Engineer: What surface does the nanobody cover on this target, a NUDIX domain-containing protein from Parageobacillus?

Analyst: It lies across several strands and their neighbouring loops, where aliphatic and aromatic side chains mix with a few charged ones. Everything said here about structure and binding is a computed prediction, with no measurement behind it.

Engineer: The target sequence is: MAEARIFGDRLEHVHYHVRKGAYAVSINDGMVAAVKTPTGYFLPGGGLEGTEILENCLKREVLGETGHHIRILLFIGRAQKYFYSTTFHDYMDSAGFFYIAEMWESTILFAKKTTN

The starting nanobody is: QVQLQESGGGLVQPGGSLRLSCAASGRTSGFQLLSWFRQAPGKEREFVAVANLDTGSTFYADSVQGRFTVSRDDAKNTVYLQMNSLKPEDTAVYYCAIILLYLSKLDFLYWGQGTQVTVSA

Backbone model:
Amino acid sequence: MAEARIFGDRLEHVHYHVRKGAYAVSINDGMVAAVKTPTGYFLPGGGLEGTEILENCLKREVLGETGHHIRILLFIGRAQKYFYSTTFHDYMDSAGFFYIAEMWESTILFAKKTTN
Amino acid sequence: QVQLQESGGGLVQPGGSLRLSCAASGRTSGFQLLSWFRQAPGKEREFVAVANLDTGSTFYADSVQGRFTVSRDDAKNTVYLQMNSLKPEDTAVYYCAIILLYLSKLDFLYWGQGTQVTVSA
């Protein structure tokens, strides 16, 4: 299993709600594909639903968020974050799985780009 | 914050080799991907290679697979792109970039100013 980059401190004797998500890193023309939210720019992707595998989750989430199909090229890493969610009033153990992906043109509806 | 400086570009004959350097200055923490890309005159920028700076995992574009290699010198906080068996179609300005992530949040995208590689007889 690939070693994860860890954010936050895991507290002892706390029950964490576990969530797994898959995220796409797509770089084109010096820009990274991103979704704009009120709290910033995020990689396209999202959490697993039901019994789906991570790659299917990623394809579903990216299509819904951006209108683009993707070709998944490589798993490139994972990260994990422990935090208290004020939105859900729960301690969260969020695991992200990151893939290099090529966005394949179908319809461009929601693509957002972030530059420095 | 972070500044990236590419170096090592130049003029080389077909079949030759060059090693590009991407030196990072300043503090970086978090999940970091270092990417190389290139832009030839009149063309869009093209992905070349990416490395996970925590694990050393790499991925290469098909056009350079087997000819280009990414490596890292942790002591110098520098990443290298070794380019072998160079072809005229490799002529481009080469850029490095760091993608800094906080879980799925895109915290920063840093990129350098580029270094010219010219492959001609």
């Amino acid at each position: 299993m690939a070693e994860a980059r860890i954010f936050g401190d895991r507290l002892e004797h706390v029950h964490y709600h576990v969530r797994k998500g898959a995220y796409a890193v797509s770089i084109n023309d010096g820009m990274v594909a991103a979704v704009k939210t009120p709290t910033g720019y995020f990689l396209p992707g999202g959490g697993l639903e039901g019994t789906e595998i991570l790659e299917n989750c990623l394809k579903r989430e990216v299509l819904g968020e951006t209108g683009h199909h993707i070709r998944i090229l490589l798993f490139i890493g994972r990260a994990q974050k422990y935090f208290y969610s004020t939105t859900f009033h729960d301690y969260m153990d969020s695991a992200g799985f990151f893939y290099i992906a090529e966005m394949w043109e179908s319809t461009i509806l929601f693509a957002k780009k972030t530059t420095n | 914050q972070v500044q990236l400086q590419e170096s090592g570009g130049g003029l080389v004959q077909p079949g030759g080799s060059l090693r590009l350097s991407c030196a990072a200055s300043g503090r970086t923490s978090g999940f970091q991907l270092l990417s190389w890309f290139r832009q030839a005159p009149g063309k869009e920028r093209e992905f070349v290679a990416v490395a996970n700076l925590d694990t050393g995992s790499t991925f290469y574009a098909d056009s350079v697979q087997g000819r280009f290699t990414v490596s890292r010198d942790d002591a110098k906080n520098t990443v290298y792109l070794q380019m072998n068996s160079l072809k005229p179609e490799d002529t481009a300005v080469y850029y490095c970039a760091i993608i800094l992530l906080y879980l799925s949040k895109l915290d920063f995208l840093y990129w350098g100013q580029g270094t010219q590689v010219t492959v001609s007889a």

Numbering is sequential along each chain, with no antibody scheme. Each step modifies the incumbent, the best design so far. What happens with F31V/Y102W, in CDR1 and CDR3?

Analyst: The pair is predicted to be damaging. Binder F31 rests against target R5, G77 and F98, whereas the shorter valine only grazes R5. Tryptophan keeps the tyrosine's partners, target F7 and K81, so its larger ring finds nothing new. Binder L33, I99 and L101 also lose hydrophobic contacts.

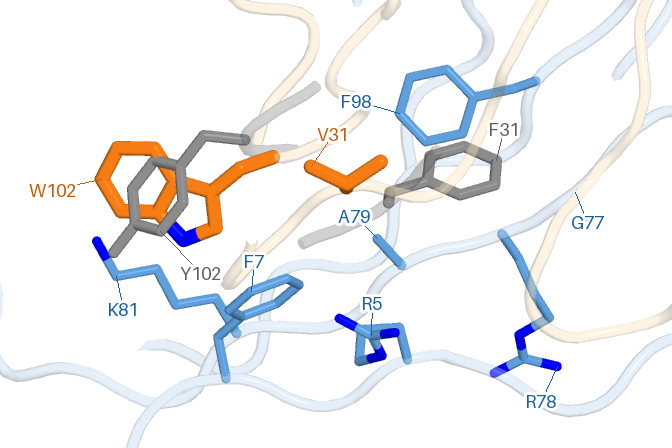
Close-up of F31V/Y102W near target R5, F7, K81 and F98, with old side chains gray, new ones orange and target residues blue. Dashes in these pictures mark polar contacts in a single prediction; the text goes by what most predictions agree on, which may be fewer bonds.

Engineer: What about F31V/L106F/Y110L?

Analyst: Predicted affinity decreases sharply, and the complex cannot be placed with confidence. In the incumbent, binder L106 lies against target Y41 and shares a backbone hydrogen bond with it, while binder Y110 has no consistent partner. The individual effects cannot be separated.

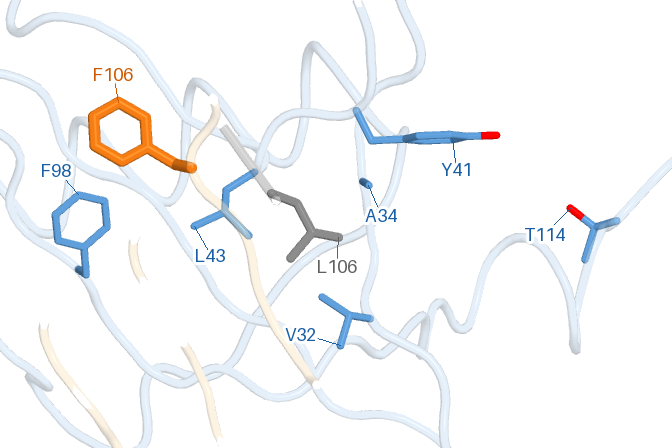
Close-up of L106F near target V32, A34, Y41 and L43.

Engineer: And N52L/L106H/L109I, across CDR2 and CDR3?

Analyst: This is predicted to be damaging. Binder N52 hydrogen-bonds to the backbone of target I76, which a leucine side chain cannot do; it settles against target G77 instead. Histidine loses the hold on target Y41, and isoleucine gives up L109's packing against target V32. The nanobody shifts, plausibly because several anchors go together.

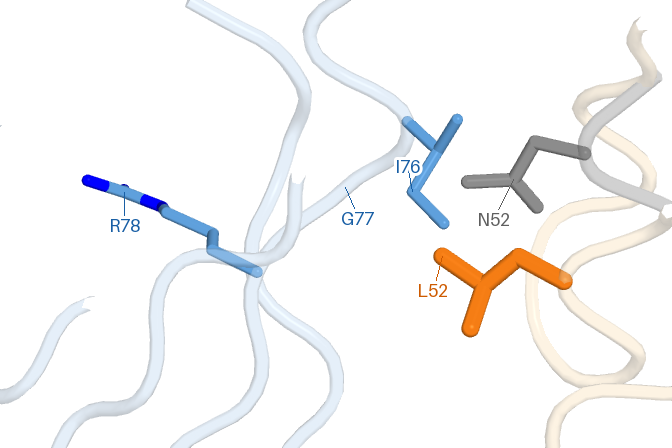
Close-up of N52L beside target I76, G77 and R78.

Engineer: What does S104G do alone in CDR3?

Analyst: Predicted affinity decreases, with no reliable binding arrangement. Binder S104 sits against target Y23 and makes a backbone hydrogen bond with target L43. Glycine removes the side chain and adds flexibility, which may make that backbone pairing harder to hold.

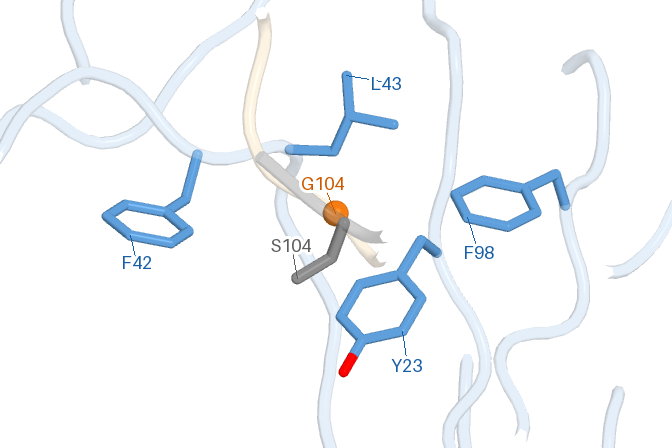
Close-up of S104G near target Y23, F42 and L43.

Engineer: How does G30S/V50N fare, in CDR1 and CDR2?

Analyst: It is predicted to be severely damaging, and the binder's placement becomes uncertain. Binder G30 had a backbone hydrogen bond to target R5, and binder V50 met target I100. A polar amide may suit that hydrophobic neighbour poorly, though neither mutation is isolated.

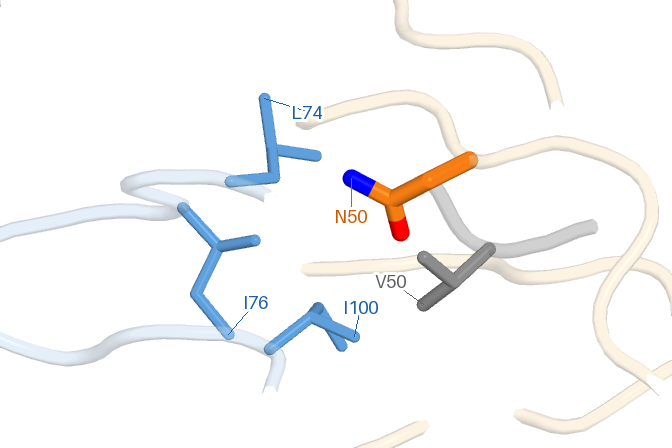
Close-up of V50N near target L74, I76 and I100.

Engineer: What about L106F by itself?

Analyst: Predicted affinity decreases. Both the packing and the backbone bond with target Y41 disappear, and the ring lands on target Y23 and F98 in a shifted complex. Binder F47 reaches target I27, but binder I99 leaves target I27 and V32. The ring apparently cannot fit where leucine does.

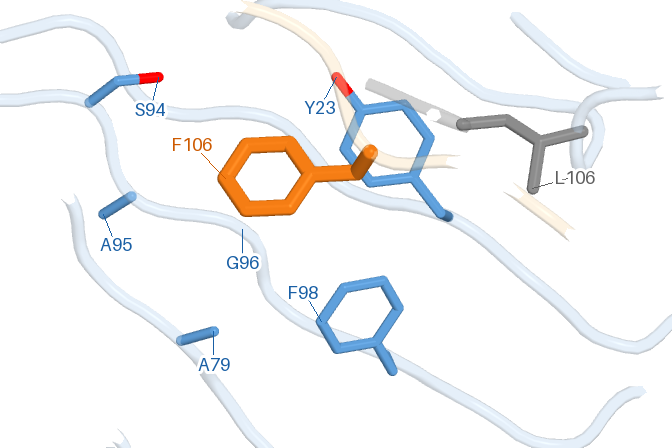
Close-up of L106F near target Y23, G96 and F98, with the old binder laid onto the new pose.

Engineer: And L103R/L109F, both in CDR3?

Analyst: Predicted affinity decreases greatly, and no trustworthy complex emerges. Binder L103 lay against target A79 and K81, so arginine could bring positive charge close to a lysine. Phenylalanine might also crowd target V32, the partner of binder L109. Both explanations are tentative.

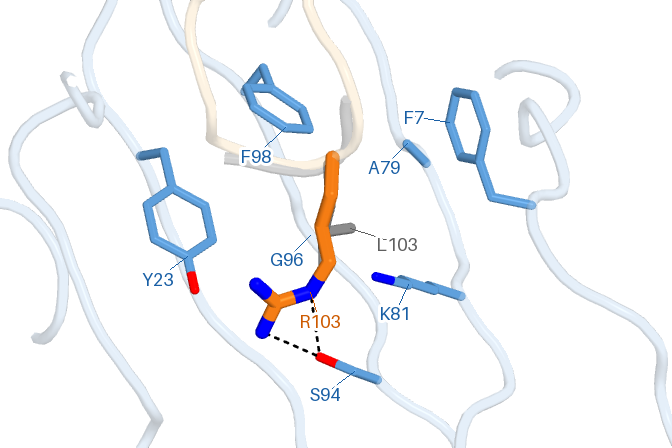
Close-up of L103R near target F7, Y23, A79 and K81.

Engineer: What comes of F31L/Y102W/S104F?

Analyst: The combination is predicted to be damaging. Leucine 31 retains only a glancing contact with target R5, and tryptophan keeps target F7 but loses K81. Phenylalanine 104 meets target Y23 and F98 without the backbone bond to L43. The binder shifts, and its L33, V50 and I99 lose contacts, suggesting that the added bulk disturbs the wider fit.

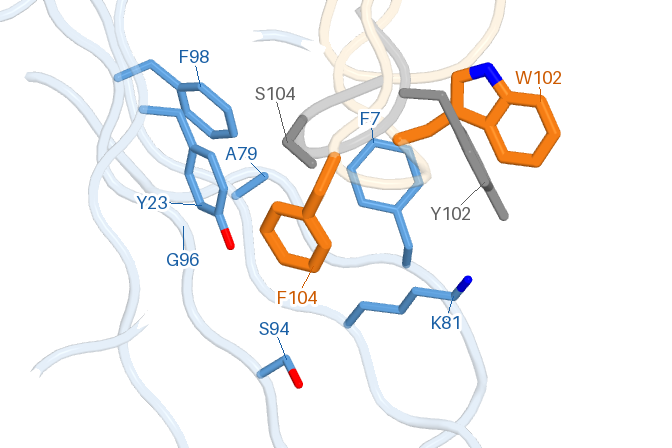
Close-up of S104F/Y102W near target F7, Y23, K81 and F98.

Engineer: What about S35D/I99S, in CDR1 and CDR3?

Analyst: A large decrease in affinity is predicted, with no dependable pose. Binder I99 covered target I27 and V32, and binder S35 brushed I27. Shrinking the isoleucine while introducing a charge probably leaves this hydrophobic patch badly matched.

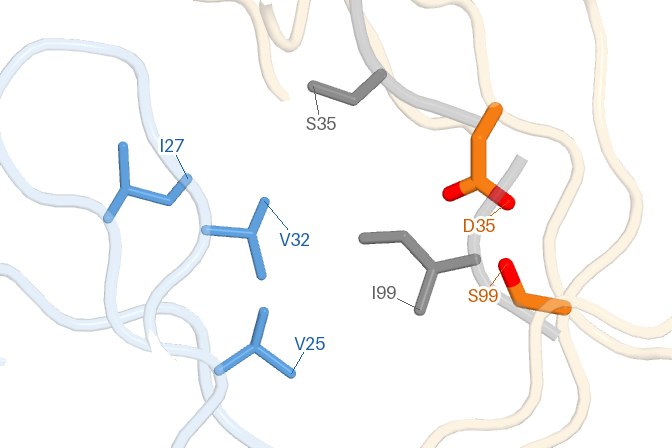
Close-up of I99S/S35D near target V25, I27 and V32.

Engineer: And L33I/S104F/K105S?

Analyst: These are predicted to be very damaging, leaving the binding mode unresolved. Binder L33 touched target V25 and I76, while binder K105 lay against target F42 and hydrogen-bonded to the T39 backbone. Serine probably lacks that reach, and position 104 again receives a ring, but no single cause stands out.

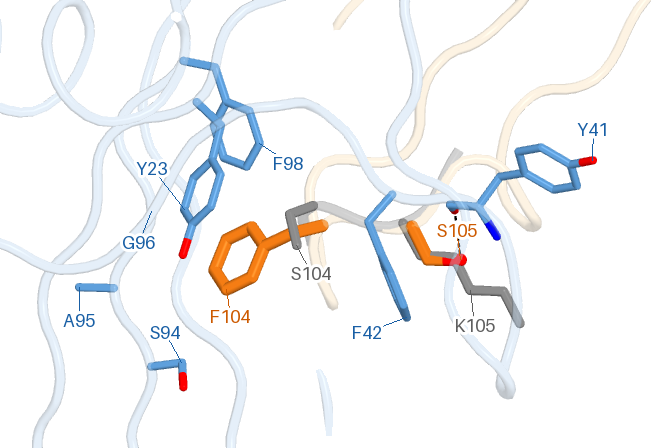
Close-up of S104F/K105S near target Y23, Y41, F42 and F98.

Engineer: What does G30L do in CDR1?

Analyst: It is predicted to be advantageous, and this design becomes the incumbent. The glycine's backbone bond to target R5 gives way to light leucine contacts with target R5 and F7. Those hardly explain the gain; leucine may restrict the loop's flexibility.

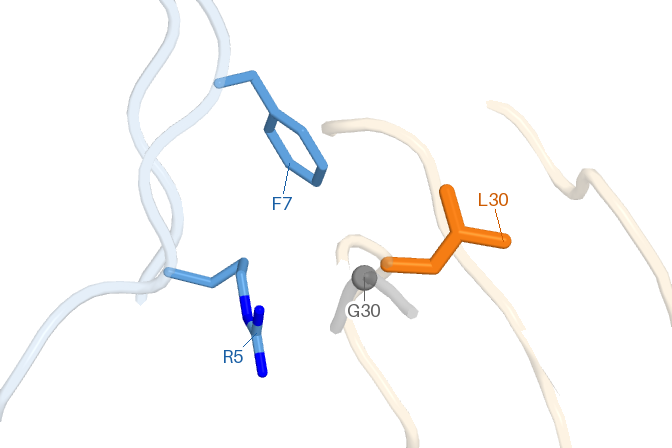
Close-up of G30L beside target R5 and F7.

Engineer: With L30 in place, what about F31L/S104G?

Analyst: Predicted affinity decreases steeply. Position 31 trades its ring packing for a backbone bond to target R5. Glycine 104 keeps the bond to target L43 but loses Y23. The binder moves, gaining contacts around target R5, F7 and G77 while losing others at V25 and V32.

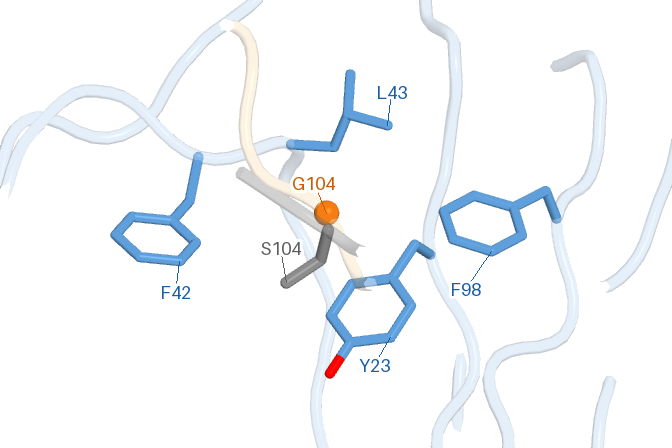
Close-up of S104G near target Y23, L43 and F98.

Engineer: How about S57V/L103F/K105R, in CDR2 and CDR3?

Analyst: Predicted affinity increases, and all three are carried forward. Binder L103 touched target A79 and Q80; phenylalanine keeps those and extends to F7, Y23, K81, S94, A95 and G96. Valine 57 sits against target I76, which serine only skimmed. Arginine 105 keeps target F42 but loses the T39 hydrogen bond. Fuller hydrophobic coverage is a plausible explanation, although the credit belongs to the set.

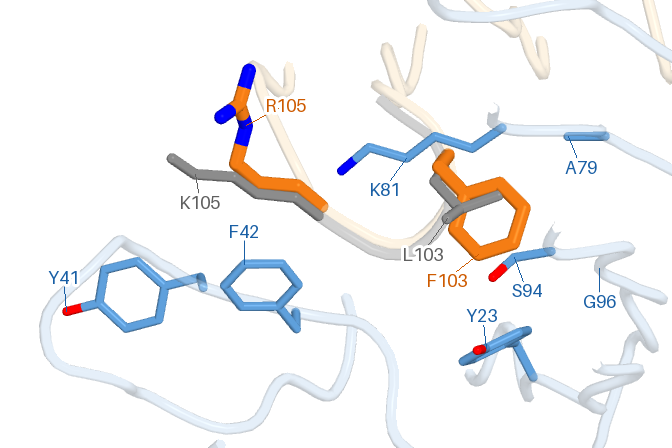
Close-up of L103F/K105R near target Y23, F42, A79, K81 and G96.

Engineer: Does F31L/S104G behave differently on this incumbent?

Analyst: It is again predicted to be strongly damaging. Leucine 31 exchanges packing on target R5, F7, G77 and F98 for a backbone bond to R5, and glycine keeps the L43 bond without touching Y23. Despite new contacts elsewhere, binder V50, I99 and L101 lose their packing on target I100, I27 and L43, respectively.

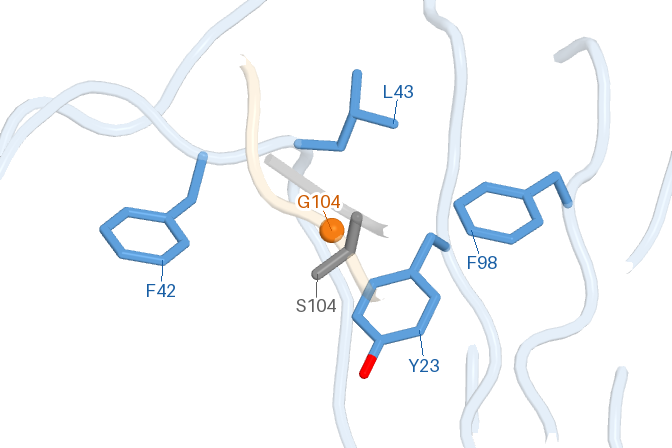
Close-up of S104G beside target Y23, F42 and L43.

Engineer: And F31L/F108G, in CDR1 and CDR3?

Analyst: This pair is predicted to be advantageous and joins the incumbent. The contacts do not show why: leucine 31 only brushes target R5 and F7, and binder position 108 has no lasting partner before or after. The ring at 31 is dispensable in this setting. That casts suspicion on S104G in the previous step, though F108G could be compensating here.

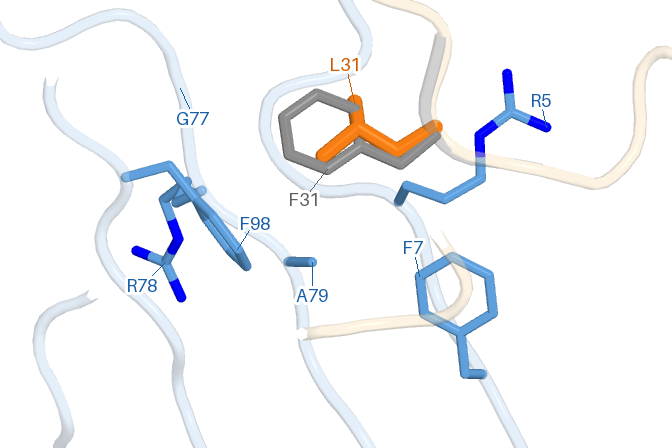
Close-up of F31L near target R5, F7, G77 and F98.

Engineer: What about L31V/V57A, in CDR1 and CDR2?

Analyst: Predicted affinity decreases substantially. Valine 31 loses the light touch on target F7, and alanine 57 scarcely reaches target I76. Binder Q32 picks up target R5, but that apparently does not offset shortening both hydrophobic side chains.

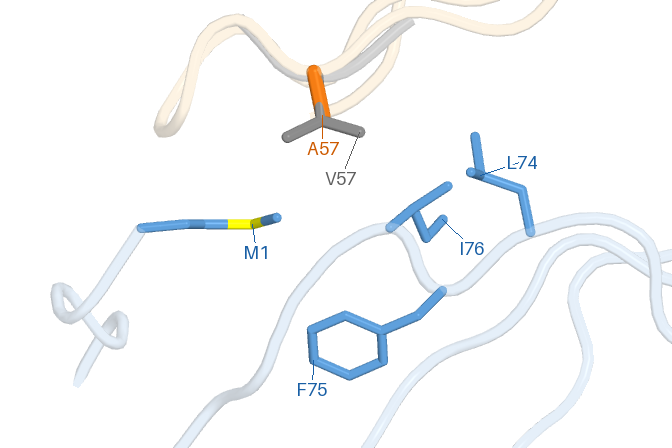
Close-up of V57A near target L74, F75 and I76.

Engineer: How does V50S/N52D/L109A fare?

Analyst: It is predicted to be highly damaging. Serine 50 largely withdraws from target I100, and alanine 109 retains only a faint contact with target V32. Aspartate 52 loses the bond to the target I76 backbone, consistent with its lack of asparagine's amide donor. Binder L33 gains I76 as V57 loses it, so the damage may have several sources.

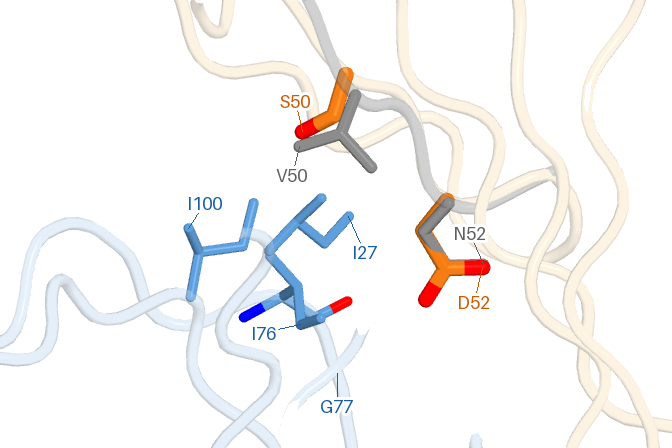
Close-up of N52D/V50S near target I76, G77 and I100.

Engineer: And T58S/Y110P, in CDR2 and CDR3?

Analyst: A large decrease in affinity is predicted. Position 58 skims target L74 and I76 either way, and position 110 still has no regular partner. Yet the binder shifts, with CDR1 gaining contacts at target R5 and F7 while binder L33 and F37 lose target V25, I27 and G30. Proline may distort the base of CDR3, but its effect is not isolated.

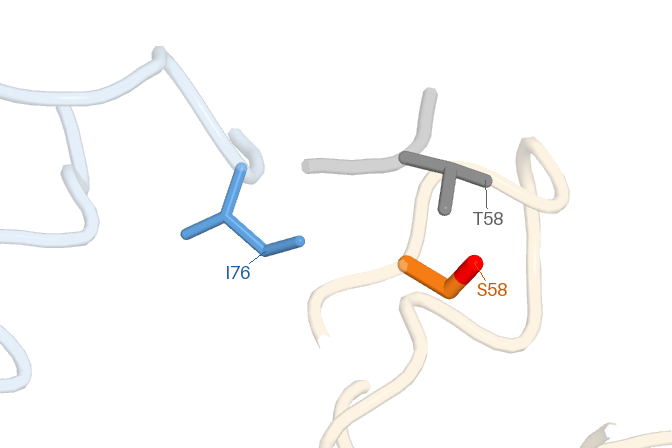
Close-up of T58S beside target I76.

Engineer: Which design is best overall?

Analyst: The one carrying G30L/F31L/S57V/L103F/K105R/F108G. Its predicted binding is far better than that of the starting nanobody, and its interface is modelled with confidence.

Its sequence is: QVQLQESGGGLVQPGGSLRLSCAASGRTSLLQLLSWFRQAPGKEREFVAVANLDTGVTFYADSVQGRFTVSRDDAKNTVYLQMNSLKPEDTAVYYCAIILLYFSRLDGLYWGQGTQVTVSA

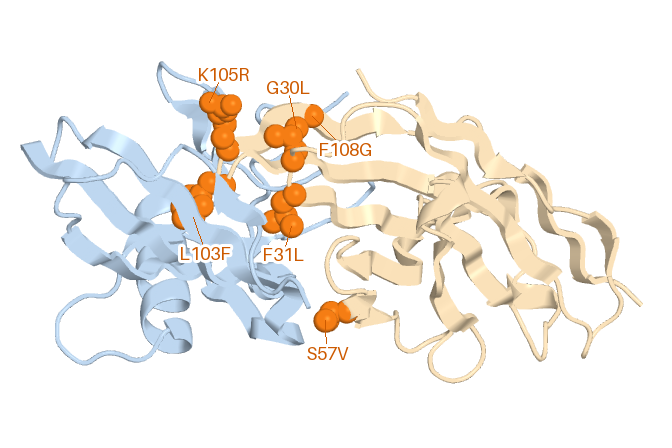
The whole final complex, with the target pale blue, the binder pale orange and side chains that differ from the start as orange spheres.

Engineer: What does this target want from a binder?

Analyst: The predictions favor a CDR3 that pairs its backbone with target L43 and Y41, through a small serine at binder position 104 and a leucine at 106. Around these, they favor phenylalanine at 103 spread over the strands near target Y23 and A79, tyrosine at 102 against target F7 and K81, and a long side chain at 105 against target F42.

Hydrophobic coverage carries much of the rest: binder L33 on target V25, I99 on target I27 and V32, V50 and F59 on target I100, and V57 on target I76. Binder N52 adds a hydrogen bond to the I76 backbone. Binder D54 forms a salt bridge with target R5, although no step tests it. Leucines at binder 30 and 31 and glycine at 108 belong to the favored design for reasons the contacts leave unclear.

The clearest mutations to avoid are S104G and L106F, each predicted to be damaging alone. Evidence from combinations also argues against a ring at binder 104, polar replacements at 50 and 99, losing the amide at 52, arginine at 103, valine at 31, alanine at 57 and proline at 110.